Designing a minibinder against a bacterial HTH arsR-type domain-containing protein

Target sequence: MASNVVQIIRDGEAAHALLQPIRIQILENLAEPGSASSLSPSLGIPRQQVNYHLRELEKAGFVEFVEERKRGNCIERIYRSVADSFVISPETIRGLKPDIEAMRDRSSSDYVVALGSRLIDDLAELRANSEHVPTLAVETSIRFADDASRARFAEELARAAAAIASKYHTESGSSRPYRMVWAVHPEIERRS

Starting minibinder: MSKYKRKIVKALLKELGFDESEKVFAIFRPLKEKGVFELDIFVGGESYEFLLITPNFEEIMEQ

Structure prediction before any mutation:
Amino acid sequence: MASNVVQIIRDGEAAHALLQPIRIQILENLAEPGSASSLSPSLGIPRQQVNYHLRELEKAGFVEFVEERKRGNCIERIYRSVADSFVISPETIRGLKPDIEAMRDRSSSDYVVALGSRLIDDLAELRANSEHVPTLAVETSIRFADDASRARFAEELARAAAAIASKYHTESGSSRPYRMVWAVHPEIERRS
Amino acid sequence: MSKYKRKIVKALLKELGFDESEKVFAIFRPLKEKGVFELDIFVGGESYEFLLITPNFEEIMEQ
Repeated sequence: MASNVVQIIRDGEAAHALLQPIRIQILENLAEPGSASSLSPSLGIPRQQVNYHLRELEKAGFVEFVEERKRGNCIERIYRSVADSFVISPETIRGLKPDIEAMRDRSSSDYVVALGSRLIDDLAELRANSEHVPTLAVETSIRFADDASRARFAEELARAAAAIASKYHTESGSSRPYRMVWAVHPEIERRS
Repeated sequence: MSKYKRKIVKALLKELGFDESEKVFAIFRPLKEKGVFELDIFVGGESYEFLLITPNFEEIMEQ
């Protein structure tokens, strides 16, 4: 178990080094300490490549050596993640804008599907346990001029939702939290 | 918000110099790489942009 919940990254080169898909996947597979040998099968790449990435992650400060273990005639090095999560600071993000933009081009239908499934499951449970389940439902349709307009809409909506929620949000011990989700997706095109 | 999301937000409030009891609102926006999110924190009348990389994707997805 990592000793830190969150590690803040303020170094642009370290942040850039971490933002490689295979290195993020390595961290995903280090919920428990592991080695190049233990990670290679699940990652689907040769042990030597995993070892290279582990050394680079160690050098950048994202994983740390734990111990050596003997496996027959071999010695393997065990690493662990230094934190449960990593957060890149606002100032450091400025140097990463092209990298972040490139990551947006096919994002989040899996997350939207997961949110929808959870919504259905939660409401089913709530309805089974109560005659009254307070909800809000809004349905509308929107047409965007282009991808850039859609991206601006998403940003504006996020800010507006945050402003409204912040106005009403309370830390009262007796208040019940409500879960709020938004989803926007293309309408299904139908043949006439 | 999930327990895991609350832990992240709490750590960021401390990093930003705010008390744990400060009124905060957080938005998690997924990027294409699993476990990577844009994270907007609204606190003290300001907004702060972070990028979250979390190996604990399943915990982000939980309630």

Every structure and binding outcome described here is a computational prediction, not a measurement.

What happens when the binder gets histidine in place of Lys7, leucine in place of Glu15 and aspartate in place of Glu49?

Prediction: The modelled interaction gets weaker, so the starting sequence remains the working design. Glu15 in the first helix and Glu49 in the third strand form salt bridges with the target's Arg10 and Lys97. Both disappear: leucine has no charge, and aspartate is probably too short. His7 gives up only a faint touch on target Val5, making the lost charge pairs the likelier cause.

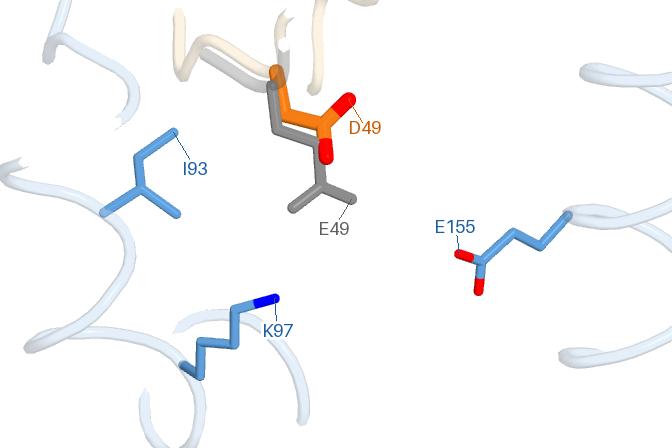
Aspartate in place of Glu49 near Ile93, Lys97 and Glu155, with the old side chain gray, the new one orange and target residues blue. Dashes in these pictures mark polar contacts in a single prediction; the description keeps to bonds found in a majority of the models.

How about methionine in place of Glu33 and arginine in place of Glu59?

Prediction: The pair is computed to be favorable and enters the working design. Glu33, in a loop, lies against the target's Pro21 and Ile24, close to the like charge of Glu28. Methionine removes that repulsion and extends the nonpolar contact to Leu19 and Met103. In the second helix, Arg59 forms a new salt bridge with target Asp84. Either substitution could explain the gain.

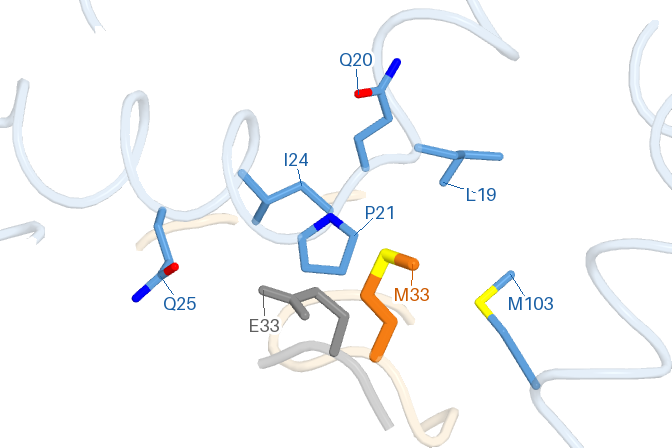
Methionine in place of Glu33, with target Leu19, Pro21, Ile24 and Met103.

What comes of phenylalanine in place of Leu12 and methionine in place of Leu51?

Prediction: This design is predicted to bind worse and is set aside. Phe12 in the first helix still meets the target's Val87, while Met51 in the third strand keeps the hydrophobic cluster of Leu19, Ile88, Ile93 and Ile100. The unchanged contacts do not explain the loss.

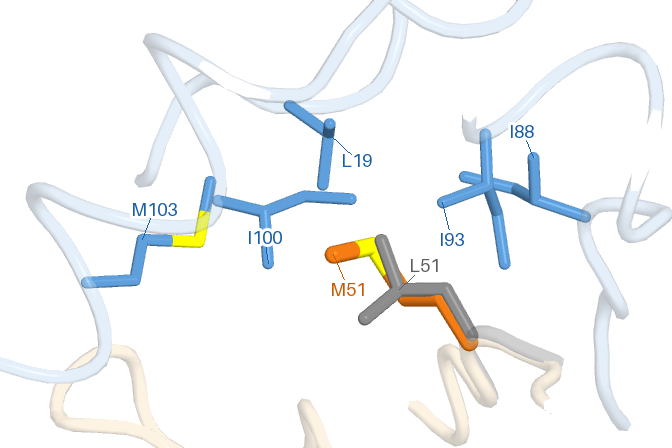
Methionine in place of Leu51, with target Leu19, Ile88, Ile93 and Ile100.

How does the binder fare with tyrosine in place of Met33, isoleucine in place of Phe50 and arginine in place of Phe57?

Prediction: It comes out behind in the prediction, and none is kept. Tyr33 loses the target's Leu19, and Ile50 in the third strand loses Ser89. In the second helix, Phe57 rests against target Tyr111 and Ala114, whereas arginine only grazes Asp110 and Tyr111. Reduced nonpolar contact is a plausible shared cause.

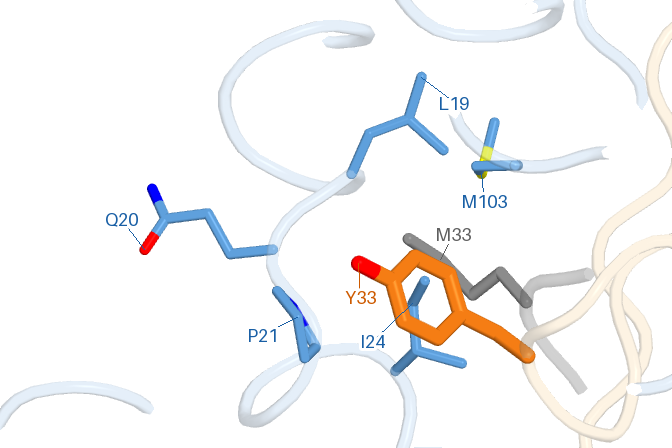
Tyrosine in place of Met33, with target Leu19, Pro21, Ile24 and Met103.

What does valine in place of Ile53 do on its own?

Prediction: It is predicted to be beneficial and is carried forward. This third-strand residue keeps its backbone hydrogen bond with the target's Phe86 and its contacts with Leu18 and Ile24, but lets go of Leu19 and Ile88. Fewer contacts do not explain a gain; perhaps the smaller branched side chain lets the paired strands settle more comfortably.

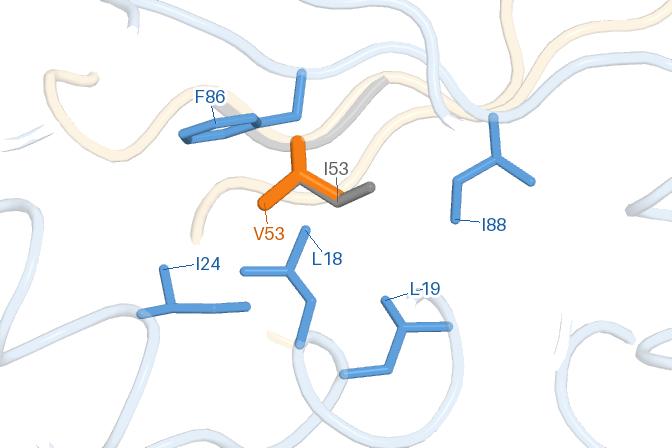
Valine in place of Ile53, with target Leu18, Leu19, Ile24, Phe86 and Ile88.

What about lysine in place of Leu12 and valine in place of Thr54?

Prediction: The combination is computed to be unfavorable, leaving the working design unchanged. Lys12 still touches the target's Val87, but brings a charge to a nonpolar neighbor. Thr54, just beyond the third strand, hydrogen bonds to target Ser85. Valine has a similar shape without the hydroxyl, and the lost bond may contribute.

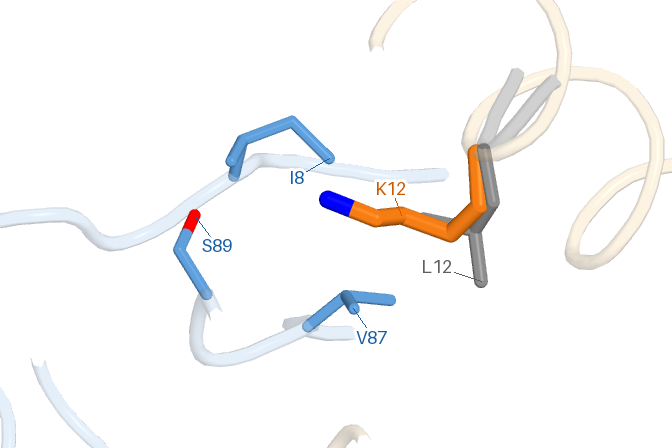
Lysine in place of Leu12, with target Ile8, Val87 and Ser89.

What follows from isoleucine in place of Ala11 and lysine in place of Glu58?

Prediction: The modelled interaction gets stronger, and both join the working design. Ala11 in the first helix now scarcely reaches the target's Val6, while the larger isoleucine lies against both Val5 and Val6. Position 58 in the second helix has no lasting target contact either way. The added hydrophobic contact is the more visible explanation, though the charge reversal could matter too.

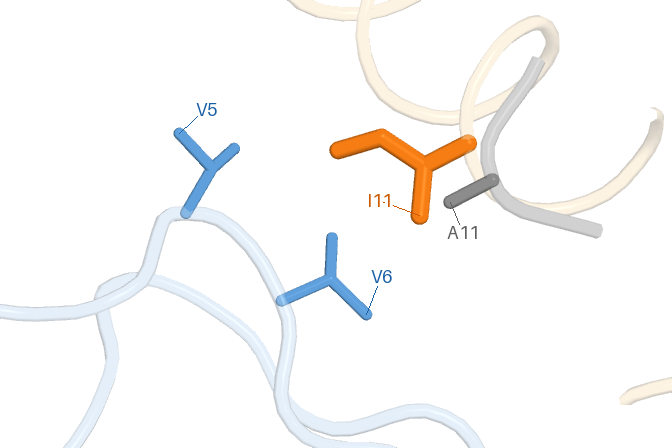
Isoleucine in place of Ala11, with target Val5 and Val6.

Does proline in place of Lys23 make a difference?

Prediction: It is predicted to be neutral, and lysine stays. This loop residue hydrogen bonds to the target's backbone at Ser166 and His169. Proline loses those bonds and keeps only contact with His169, suggesting that they contribute little.

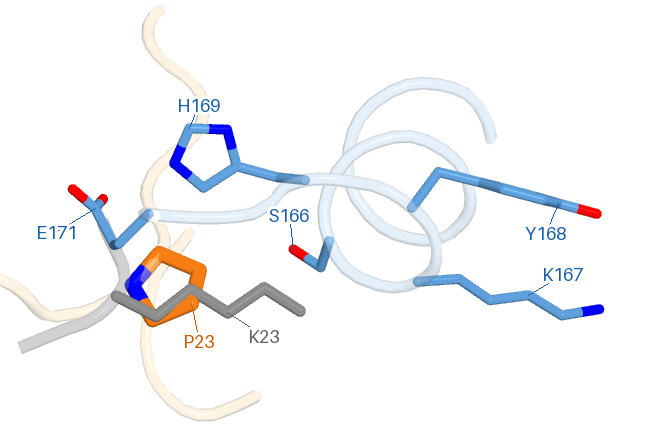
Proline in place of Lys23, with target Ser166 and His169.

And glutamate in place of Leu12 with arginine in place of Lys23?

Prediction: Predicted binding is far worse, and both are dropped. Glu12 loses the target's Val87, and Arg23 touches Ala165 and His169 without the old hydrogen bonds. The binder shifts, and its Tyr4 loses target Val5, Asp84 and Ser85. Since proline at position 23 also sheds those bonds without penalty, suspicion falls on a negative charge facing the nonpolar Val87.

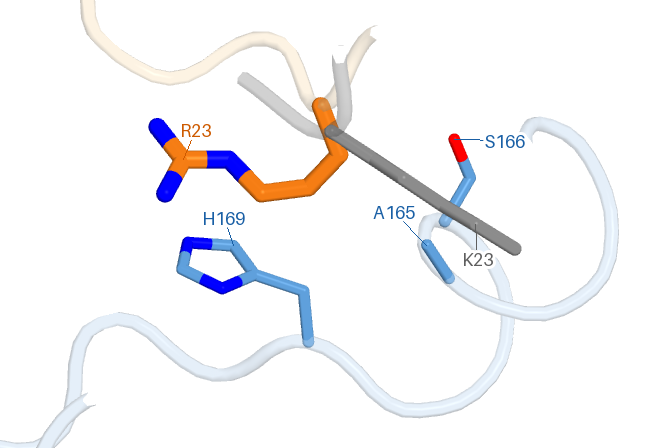
Arginine in place of Lys23 near target Ala165, Ser166 and His169, with the old binder overlaid on the new pose.

What is the effect of isoleucine in place of Phe25 and lysine in place of Glu62?

Prediction: Modelled binding is about the same, so neither is adopted. Ile25 in the first strand keeps the target's Ala162 and Ala165 and adds His169, suggesting that an aromatic ring is unnecessary here. Lys62, near the binder's end, gains a hydrogen bond to target Arg118, but through its backbone.

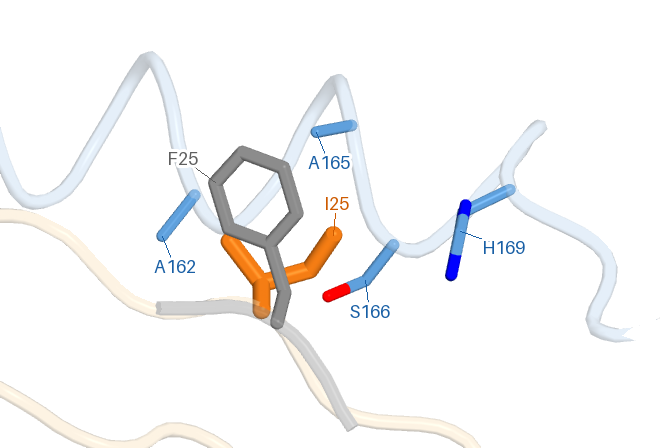
Isoleucine in place of Phe25, with target Ala162, Ala165 and His169.

What about aspartate in place of Glu15 and leucine in place of Met61?

Prediction: Together they are predicted to be neutral, and the working design stands. Asp15 retains the contact with the target's Ile8 and the salt bridge with Arg10. Leu61 in the second helix preserves contact with target Tyr111 and Ala114 and the backbone hydrogen bond to Arg118. Both keep the original chemistry, which fits the result.

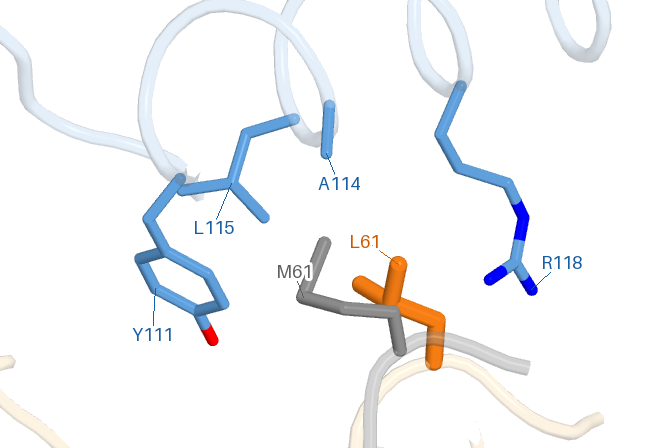
Leucine in place of Met61, with target Tyr111, Ala114 and Arg118.

What happens with aspartate in place of Ser21, lysine in place of Phe25 and serine in place of Thr54?

Prediction: The trio comes out ahead in the prediction and is carried forward. The binder shifts, with position 25 leaving the target's Ala162 and Ala165 for Asp121, an acidic neighbor suited to lysine, although no salt bridge appears. Binder Ile27 now meets target Arg118, and binder Arg29 meets Tyr111 and Ala114. Ser54 keeps the hydrogen bond to target Ser85, while Asp21, in a loop, makes no stable contact. The repositioned first strand may explain the gain, but no single substitution can be credited.

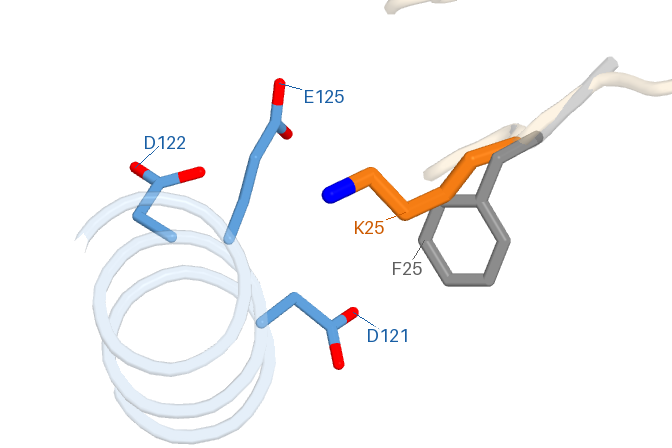
Lysine in place of Phe25 near target Asp121, Asp122 and Glu125, with the old binder overlaid on the new pose.

How do tryptophan in place of Ile11, tyrosine in place of Val36 and phenylalanine in place of Leu51 fare?

Prediction: They are predicted to be strongly deleterious and are discarded. Trp11 trades the target's Val5 for Ile8. Tyr36 in the second strand spreads from Leu19 to its neighbors and hydrogen bonds to the backbone of Leu18 and Gln20, while Phe51 adds Met103. Yet binder Met33 loses Leu19, and binder Lys7 and Leu12 lose contacts too. The large rings may crowd surfaces that are already filled.

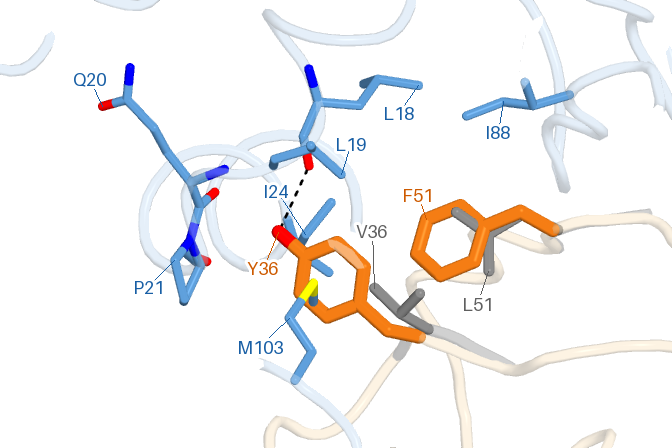
Phenylalanine in place of Leu51 and tyrosine in place of Val36, with target Leu18, Leu19, Gln20, Ile88 and Met103.

What about leucine in place of Ile8 and tyrosine in place of Leu31?

Prediction: The modelled interaction weakens, so neither stays. Leu8 in the first helix loses the target's Val6, and Tyr31, in a loop, exchanges Met103 and Arg104 for Ile100. The first strand also loses target Asp121, Arg118 and Tyr111, which new contacts with Val5 and Glu101 apparently cannot offset.

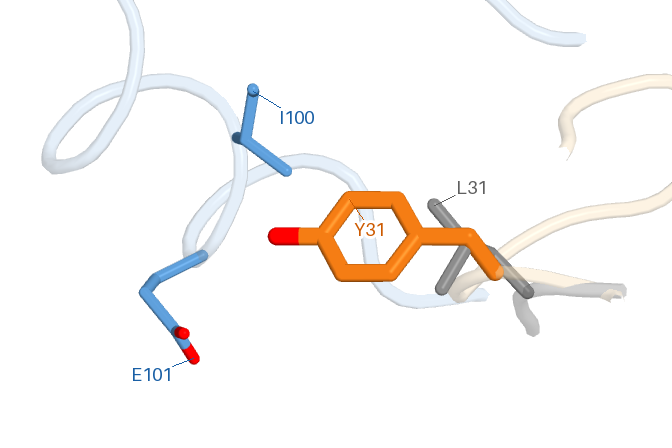
Tyrosine in place of Leu31 near target Ile100 and Glu101, with the old binder overlaid on the new pose.

Does arginine in place of Lys25 change anything?

Prediction: It is computed to be neutral, and lysine is retained. Arginine swaps contact with the target's Asp121 for a salt bridge with Asp122, so either positive side chain seems to suit this acidic patch.

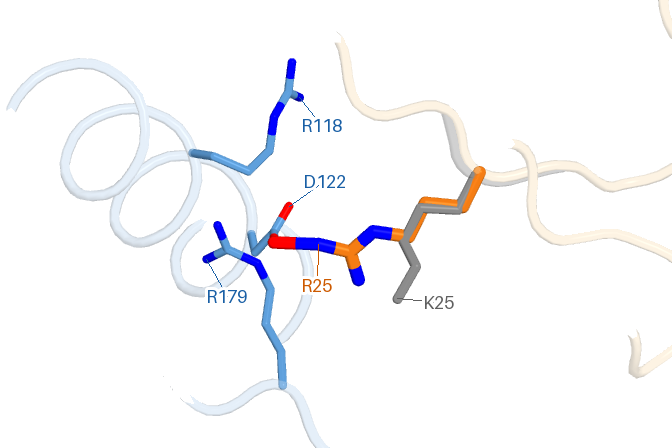
Arginine in place of Lys25 near target Arg118 and Asp122, with the old binder overlaid on the new pose.

The best design overall carries Ile11, Asp21, Lys25, Met33, Val53, Ser54, Lys58 and Arg59. It is predicted to bind far better than the start, with a confidently modelled interface, although Arg59's salt bridge no longer appears.

Final sequence: MSKYKRKIVKILLKELGFDEDEKVKAIFRPLKMKGVFELDIFVGGESYEFLLVSPNFKRIMEQ

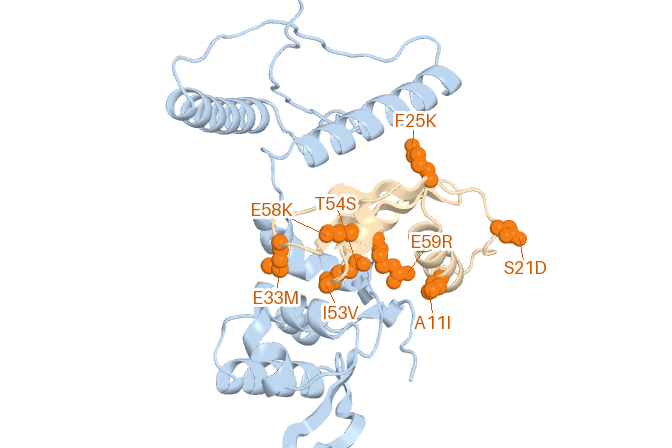
The final complex, with the target pale blue, the binder pale orange and the side chains that differ from the start as orange spheres.

The predictions favor a binder strand paired with the target's Phe86 and Ile88, with leucine at binder position 51 and the compact valine at 53. They favor moderately sized nonpolar side chains nearby: Met33 and Val36 against target Leu19, Leu31 against Met103, and Ile8, Ile11 and Leu12 along Val5, Val6, Ile8 and Val87. Binder Phe50 also covers target Val87 and Pro90.

Around this core, the favored designs keep a hydroxyl at binder position 54 for target Ser85, an acid at 15 for Arg10, glutamate at 49 for Lys97, and a positive side chain at 25 near Asp121 and Asp122. The predictions argue against charge at binder position 12, losing those polar partners, and crowding the hydrophobic contacts with large rings, though most of these warnings come from substitutions tested in combination.